User: Which part of the target does this nanobody cover? The target is the gp53-like domain-containing protein from Enterobacter asburiae, and the binder has 118 residues.
Target sequence: TGGNIVAGQGLYESGGAVRVYSSNNPPPSTIIDAIGSGGGWQQDSSGLIMQMGVVNRVGPSTGVTFPRAFPNYCIGVLLTLNMYIGSLKDSDANIRVLSHDQNGFSYGAAGEPETTSFWVAFGK
Starting binder sequence: QVQLVESGGGLVQPGGSLRLSCVASGFTVSRYSMNWFRQAPGKEREFVAGVFWNGGTTYYADSVKGRFTVSRDDAKNTVYLQMNSLKPEDTGVYYCKRQSAFIPGDLWGQGTQVTVSS

Expert: It covers a patch built from several strands and the loops between them. On the target, G38 to G40 form a glycine-only stretch, V54 to N56 offer backbone and side chains, and V58 to S61 make a loop leading into T62 to T65. P67, N103 to S106, T116 and W119 fill in the rest. Binder numbers simply count along the chain shown. Every pose and ranking here comes from a structure prediction model; nothing has been measured at the bench.

User: What holds the starting binder there in the model?

Expert: All three CDRs contribute. In CDR2, F52 and W53 lie against the target's S61 to V64 and N103 to S106. In CDR3, A101 and F102 meet P67 and the glycines, while I103 pairs backbone to backbone with V54. CDR1 reaches G63 and T65, and framework residues F37 and F47 rest near V58 to P60.

User: The first candidate is Y59Q, in CDR2. In the starting binder, Y59 only leans on the target's S61. What does the change do?

Expert: It is predicted to strengthen binding, so Q59 is carried forward in the new reference. Q59 still touches S61 and now hydrogen-bonds to both its side chain and its backbone. A likely reason is that glutamine's polar amide suits a serine better than a broad aromatic ring does.

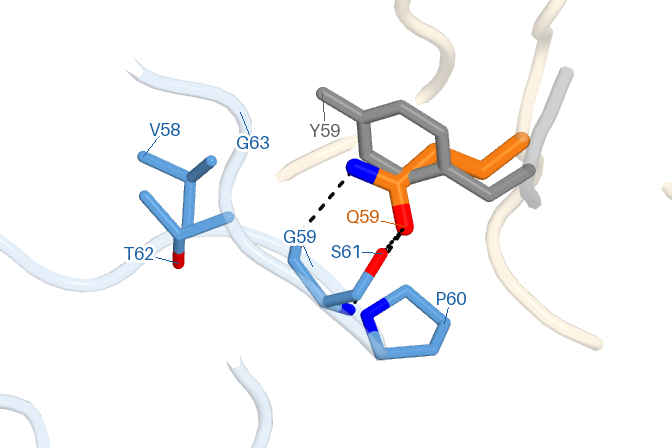
Y59Q beside target residues G59, P60 and S61, with the old side chain in gray, the new one in orange and the target in blue. Each close-up shows one of several predicted models, with close polar atoms joined by dashes; the text goes by what most predictions agree on, which may be fewer bonds.

User: Next is R31G, in CDR1. What does R31 offer before the change?

Expert: Its backbone hydrogen-bonds to the target's T65, and its side chain lies on T65 and hydrogen-bonds to the backbone of F66.

User: And with glycine?

Expert: The candidate ranks lower, and the reference keeps R31. The backbone bond to T65 survives, but everything the side chain did is gone. Glycine has no side chain to replace it, which probably accounts for the loss.

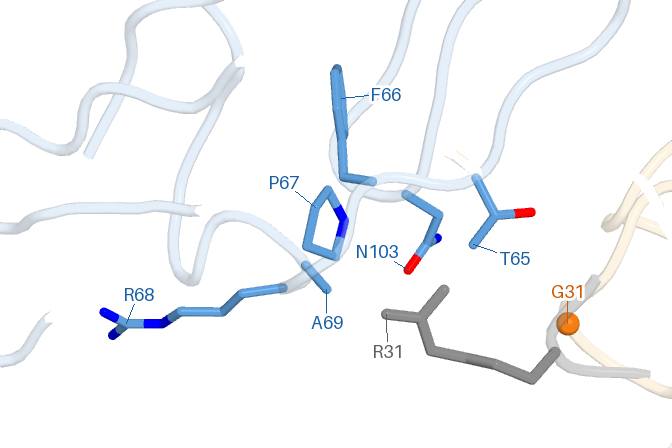
R31G in CDR1, near target residues T65 and F66.

User: Q99N shortens a CDR3 side chain while keeping its amide. Q99 hydrogen-bonds to the backbone of the target's N56. Does the shorter version serve?

Expert: No, it is expected to reduce affinity, and Q99 stays. N99 bonds to the backbone of G63 instead, and the binder's S33 loses its own bond to that same backbone. The shorter reach may be the problem, since one contact is exchanged for another rather than added.

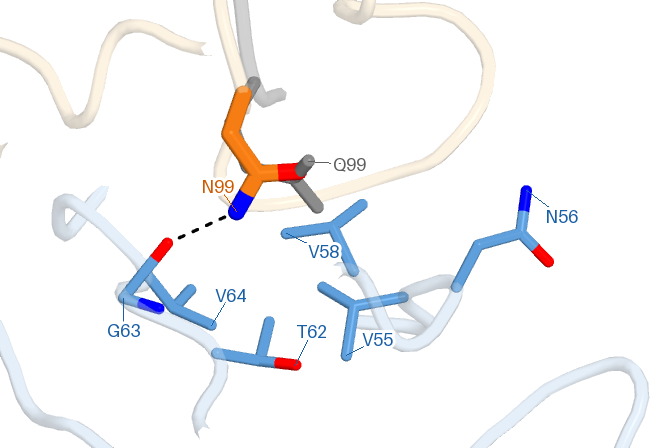
Q99N in CDR3, near target residues N56, T62 and G63.

User: Now two changes together: W53F in CDR2 and I103L in CDR3. W53 covers the target's G63, V64 and N103 to F105, and also touches and hydrogen-bonds to D101. I103 pairs with V54 through its backbone and touches V54, V55, N56 and T116.

Expert: The pair ranks higher, so F53 and L103 both enter the reference. The contacts don't explain it. F53 keeps most of the tryptophan's surface but loses D101, and L103 keeps the backbone pairing while touching only V54 and N56. Q59 also gives up its bond to the S61 side chain. Since the two changes arrive together, neither can be given the credit.

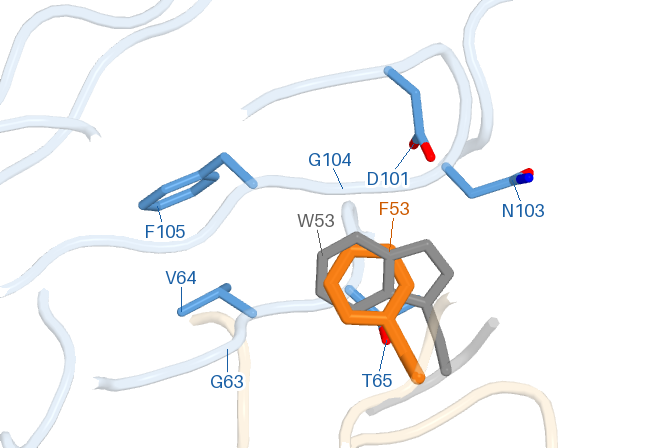
W53F in CDR2, near target residues G63, V64, D101, N103, G104 and F105.

User: F102N swaps an aromatic ring in CDR3 for a small polar side chain. F102 sits against the target's G38 and P67. What follows?

Expert: Almost nothing: predicted binding is about level, and the reference keeps F102. N102 touches G39 and G53 and hydrogen-bonds to the backbone of V54. That new polar contact may offset the lost aromatic surface.

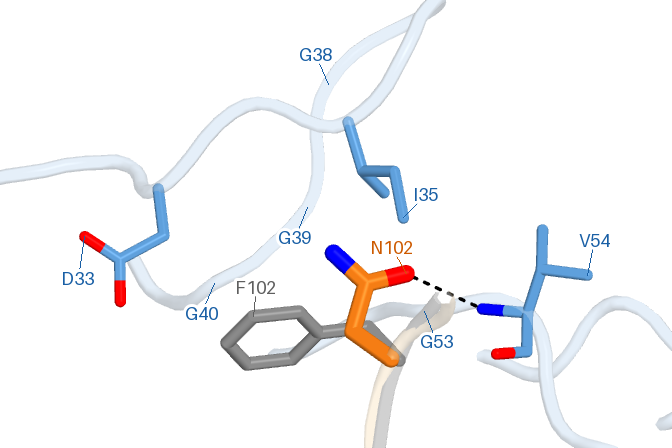
F102N in CDR3, near target residues G38, G39, G53 and V54.

User: Y32F removes one hydroxyl in CDR1. Y32 rests on the target's T65. Does the hydroxyl matter?

Expert: Apparently not. The candidate ranks about even with the reference, which retains Y32. F32 rests on T65 just as before, and the hydroxyl had no recorded bond to the target, so its removal costs little in the model.

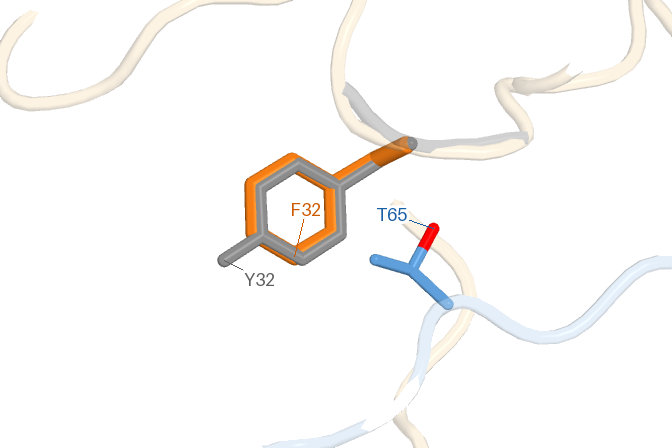
Y32F in CDR1, beside target residue T65.

User: Another pair, both in CDR3: A101V and F102Y. A101 touches the target's P67 and hydrogen-bonds through its backbone to W119, while F102 lies on G38 and P67.

Expert: Together they are predicted to weaken binding severely, and neither is kept. The model no longer places the binder with confidence, so there are no new contacts to interpret. Extra bulk at 101 might crowd the site, but the pairing leaves the cause open.

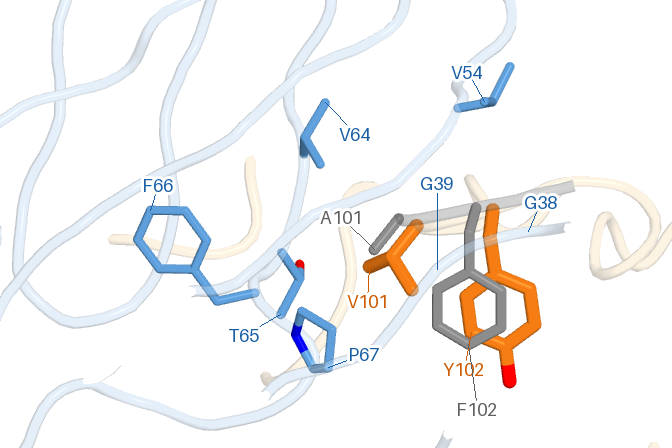
A101V and F102Y in CDR3, near target residues G38, G39, P67 and V54.

User: What about F53I with F102W? F53 covers the target's G63, V64, N103, G104 and F105, and F102 again meets G38 and P67.

Expert: This pair is expected to hurt badly, and the reference is unchanged. No dependable placement emerges. Isoleucine gives up an aromatic ring at 53 and tryptophan adds bulk at 102; either could be to blame, or both.

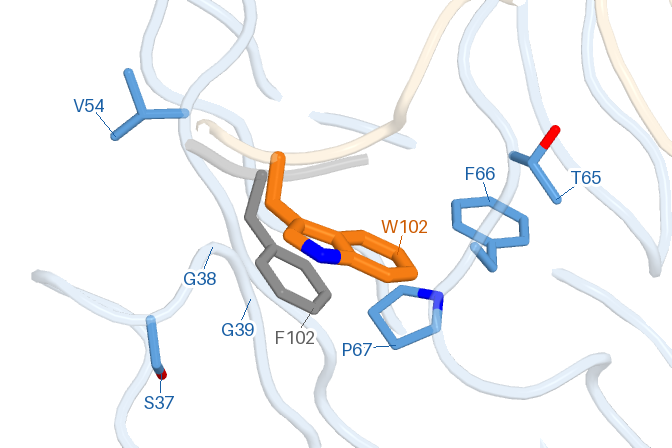
F102W in CDR3, near target residues G38, G39, V54 and P67.

User: S33L puts a larger, greasy side chain in CDR1. S33 touches the target's G63 and hydrogen-bonds to its backbone.

Expert: The candidate ranks far lower, and S33 remains. The predicted pose becomes unreliable. Leucine cannot make the serine's hydrogen bond and is bulkier, a plausible reason for the drop.

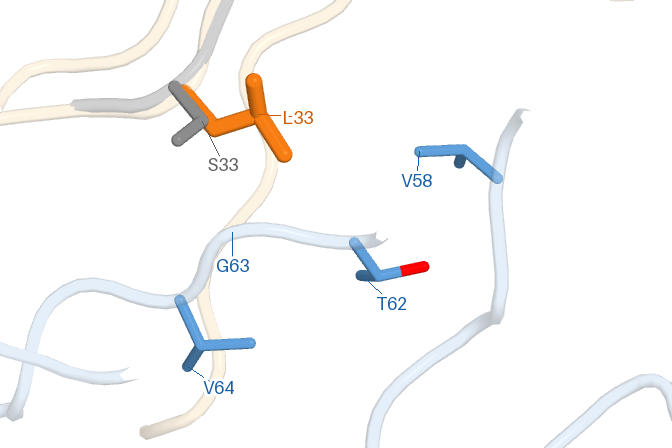
S33L laid onto the earlier design's pose, near target residues T62, G63 and V64.

User: F52Y, in CDR2, adds a hydroxyl to a ring that lies on the target's S61, G63 and S106. Is that an easy gain?

Expert: It is predicted to weaken binding, so F52 stays. Yet Y52 does hydrogen-bond to S61 while still touching G63 and S106, Q59 regains a bond to S61, and F102 reaches G40. On contacts alone this looks like an improvement, so they don't explain the result. An added bond is not proof of a better binder.

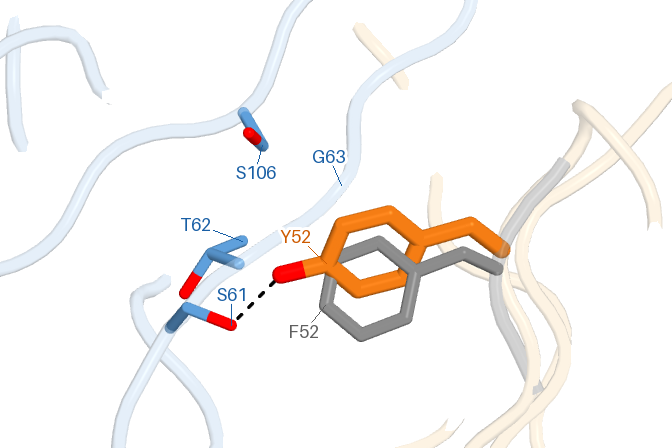
F52Y in CDR2, near target residues S61, G63 and S106.

User: R31Y returns to CDR1. In the current reference, R31 has only its backbone bond to the target's T65. Does an aromatic side chain work there?

Expert: It is expected to reduce affinity drastically, and R31 is retained. The binder loses its confident placement. Both glycine and tyrosine remove the arginine's positive charge, which may be part of the reason, though no charged contact is recorded.

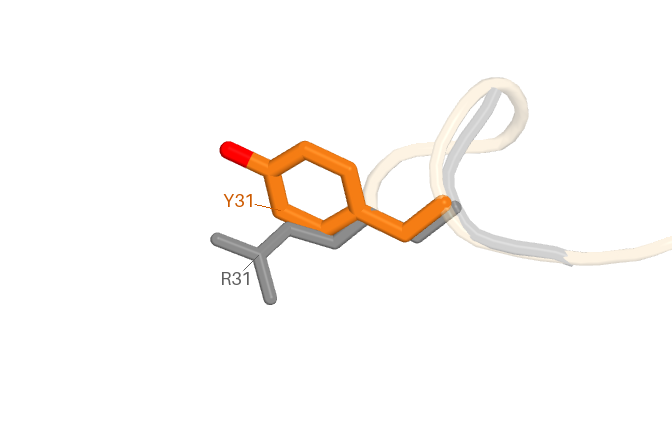
R31Y in CDR1, with no target residue close enough to be drawn.

User: D106T, late in CDR3, trades a charged side chain for a smaller neutral one. D106 hydrogen-bonds to the target's N56.

Expert: This one ranks lower, leaving D106 in place. T106 makes no lasting contact with the target, so the lost bond to N56 is the likely cause.

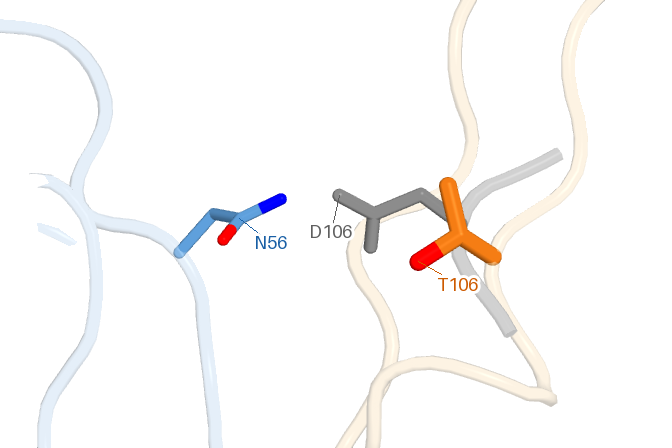
D106T in CDR3, near target residue N56.

User: Q99L keeps roughly the size of Q99 but drops its polarity. Q99 hydrogen-bonds to the N56 backbone and touches T62 on the target.

Expert: The change is predicted to weaken binding by a wide margin, and Q99 stays. The pose can't be trusted. Leucine has no group to bond with that backbone, which probably matters here.

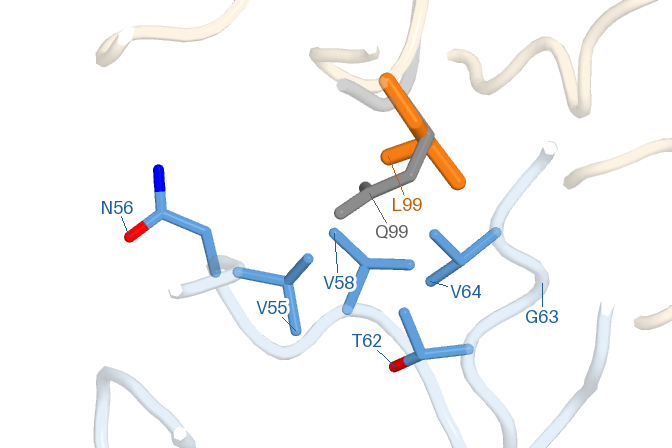
Q99L laid onto the earlier design's pose, near target residues N56, T62 and G63.

User: Q59Y restores the starting residue in the current reference. Q59 touches the target's S61 and hydrogen-bonds to its backbone. Is the original tyrosine acceptable now?

Expert: No, it is expected to hurt, and heavily; Q59 is kept. The placement is lost, so no replacement contacts can be read. Tyrosine's bulkier ring may fit less well beside S61, in keeping with the earlier comparison at this position.

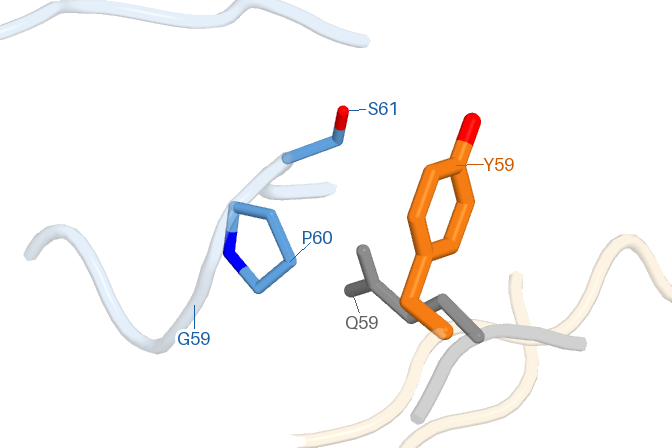
Q59Y in CDR2, near target residues G59, P60 and S61.

User: P104E, in CDR3, replaces a rigid proline with a charged, flexible residue. P104 has no steady contact with the target.

Expert: The candidate is expected to enhance affinity, and E104 joins the reference. E104 makes no steady contact either. Around it, A101 now touches W119, F102 reaches G40, and L103 trades its packing on N56 for a backbone hydrogen bond. Any benefit is probably indirect, perhaps through the loop's shape once proline is gone.

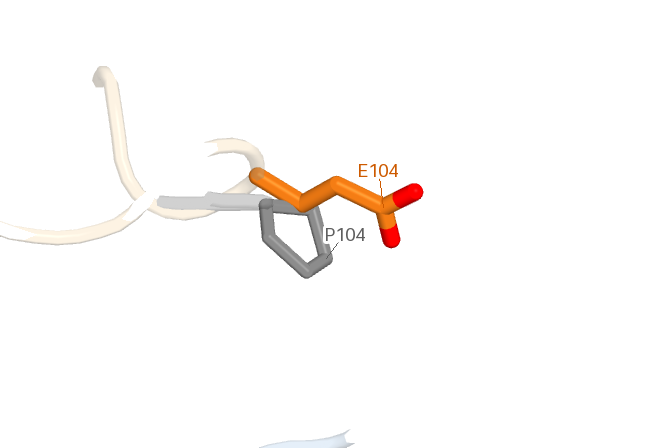
P104E in CDR3, with no target residue close enough to be drawn.

User: Q99M offers a long, flexible side chain without the amide. Q99 still bonds to the N56 backbone and touches T62.

Expert: It ranks far below the reference, which keeps Q99. Again there is no trustworthy pose. Methionine, like leucine, lacks the amide's hydrogen-bonding ability, the simplest explanation for both.

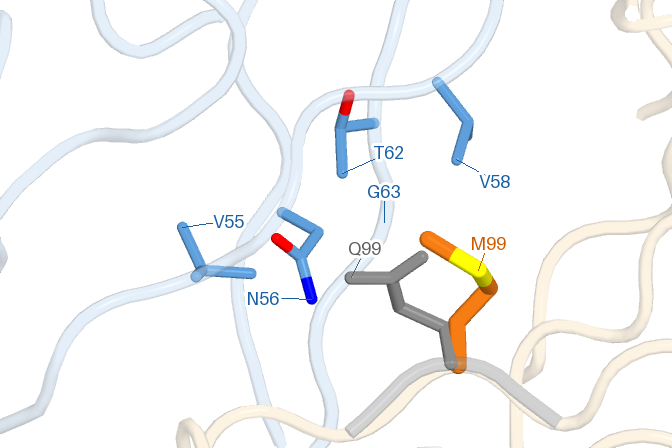
Q99M laid onto the earlier design's pose, near target residues N56, T62 and G63.

User: K97F, at the start of CDR3, exchanges a positive charge for an aromatic ring. K97 has only a glancing contact with the target's V58.

Expert: Predicted binding falls sharply, so K97 remains. F97 does rest on V58, and L103 gains V55 and N56, but A101 loses W119 and L103 loses its backbone bond to N56. The extra greasy contact evidently doesn't pay; losing the lysine's charge may contribute, though the contacts don't settle it.

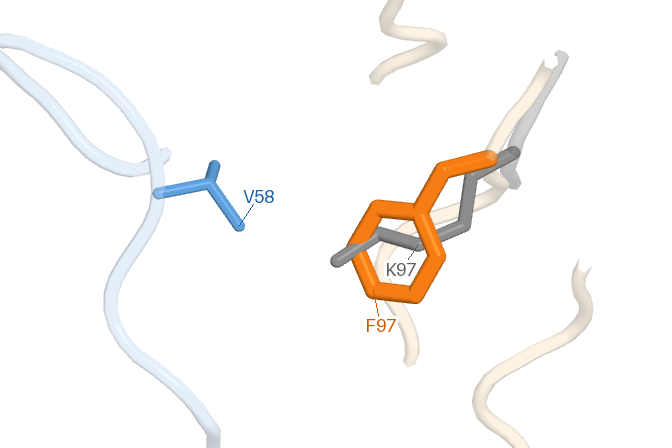
K97F in CDR3, near target residue V58.

User: Then S100A with L103I, both in CDR3. S100 only grazes the target's V55 and V64. L103 pairs with V54, touches V54 and T116, and hydrogen-bonds through its backbone to N56.

Expert: The pair is expected to reduce affinity greatly, and neither change is adopted. A100 grazes the same residues. I103 keeps the V54 pairing and touches more of V55 and N56, but its backbone bond to N56 disappears, as does A101's contact with W119. Those losses may matter, but the two changes can't be separated.

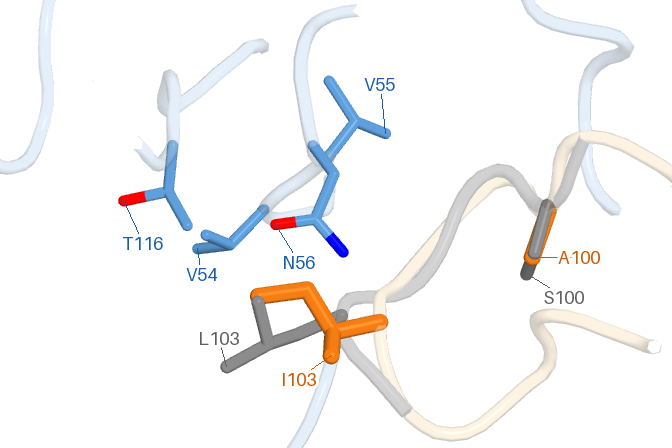
S100A and L103I in CDR3, near target residues V54, V55, N56 and T116.

User: Which design stands as the overall best?

Expert: The one carrying Y59Q, W53F, I103L and P104E. It is predicted to bind far better than the starting binder, with moderate confidence in its modelled interface.
Final binder sequence: QVQLVESGGGLVQPGGSLRLSCVASGFTVSRYSMNWFRQAPGKEREFVAGVFFNGGTTQYADSVKGRFTVSRDDAKNTVYLQMNSLKPEDTGVYYCKRQSAFLEGDLWGQGTQVTVSS

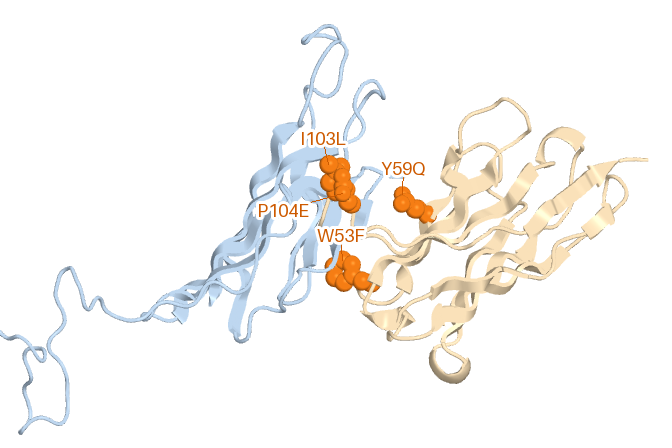
The whole final complex, with the target in pale blue, the binder in pale orange and the side chains that differ from the start as orange spheres.

User: What does this target want from a binder?

Expert: The predictions favor polar side chains of the right size where the target offers backbone to bond with. Position 99 wants glutamine: asparagine ranks lower, and leucine and methionine much lower. Position 59 favors glutamine over tyrosine in both comparisons beside S61. Position 33 suits a small serine facing G63, and D106 earns its place through N56.

In CDR2, the surface from G63 to F105 accepts an aromatic at 53, and phenylalanine beats tyrosine at 52. At 32, either aromatic ring serves against T65. R31 and K97 are best left positively charged, even though their contacts are modest. Position 102 tolerates asparagine; tyrosine and tryptophan were only tried there alongside other changes.

Some lessons stay tentative. Leucine at 103 appears in the best design, but its own effect was never isolated, nor was that of phenylalanine at 53. Glutamate at 104 helps in the model without touching the target. What to avoid is clearer: greasy replacements at 33, 97 and 99, and the assumption that one more contact means stronger binding.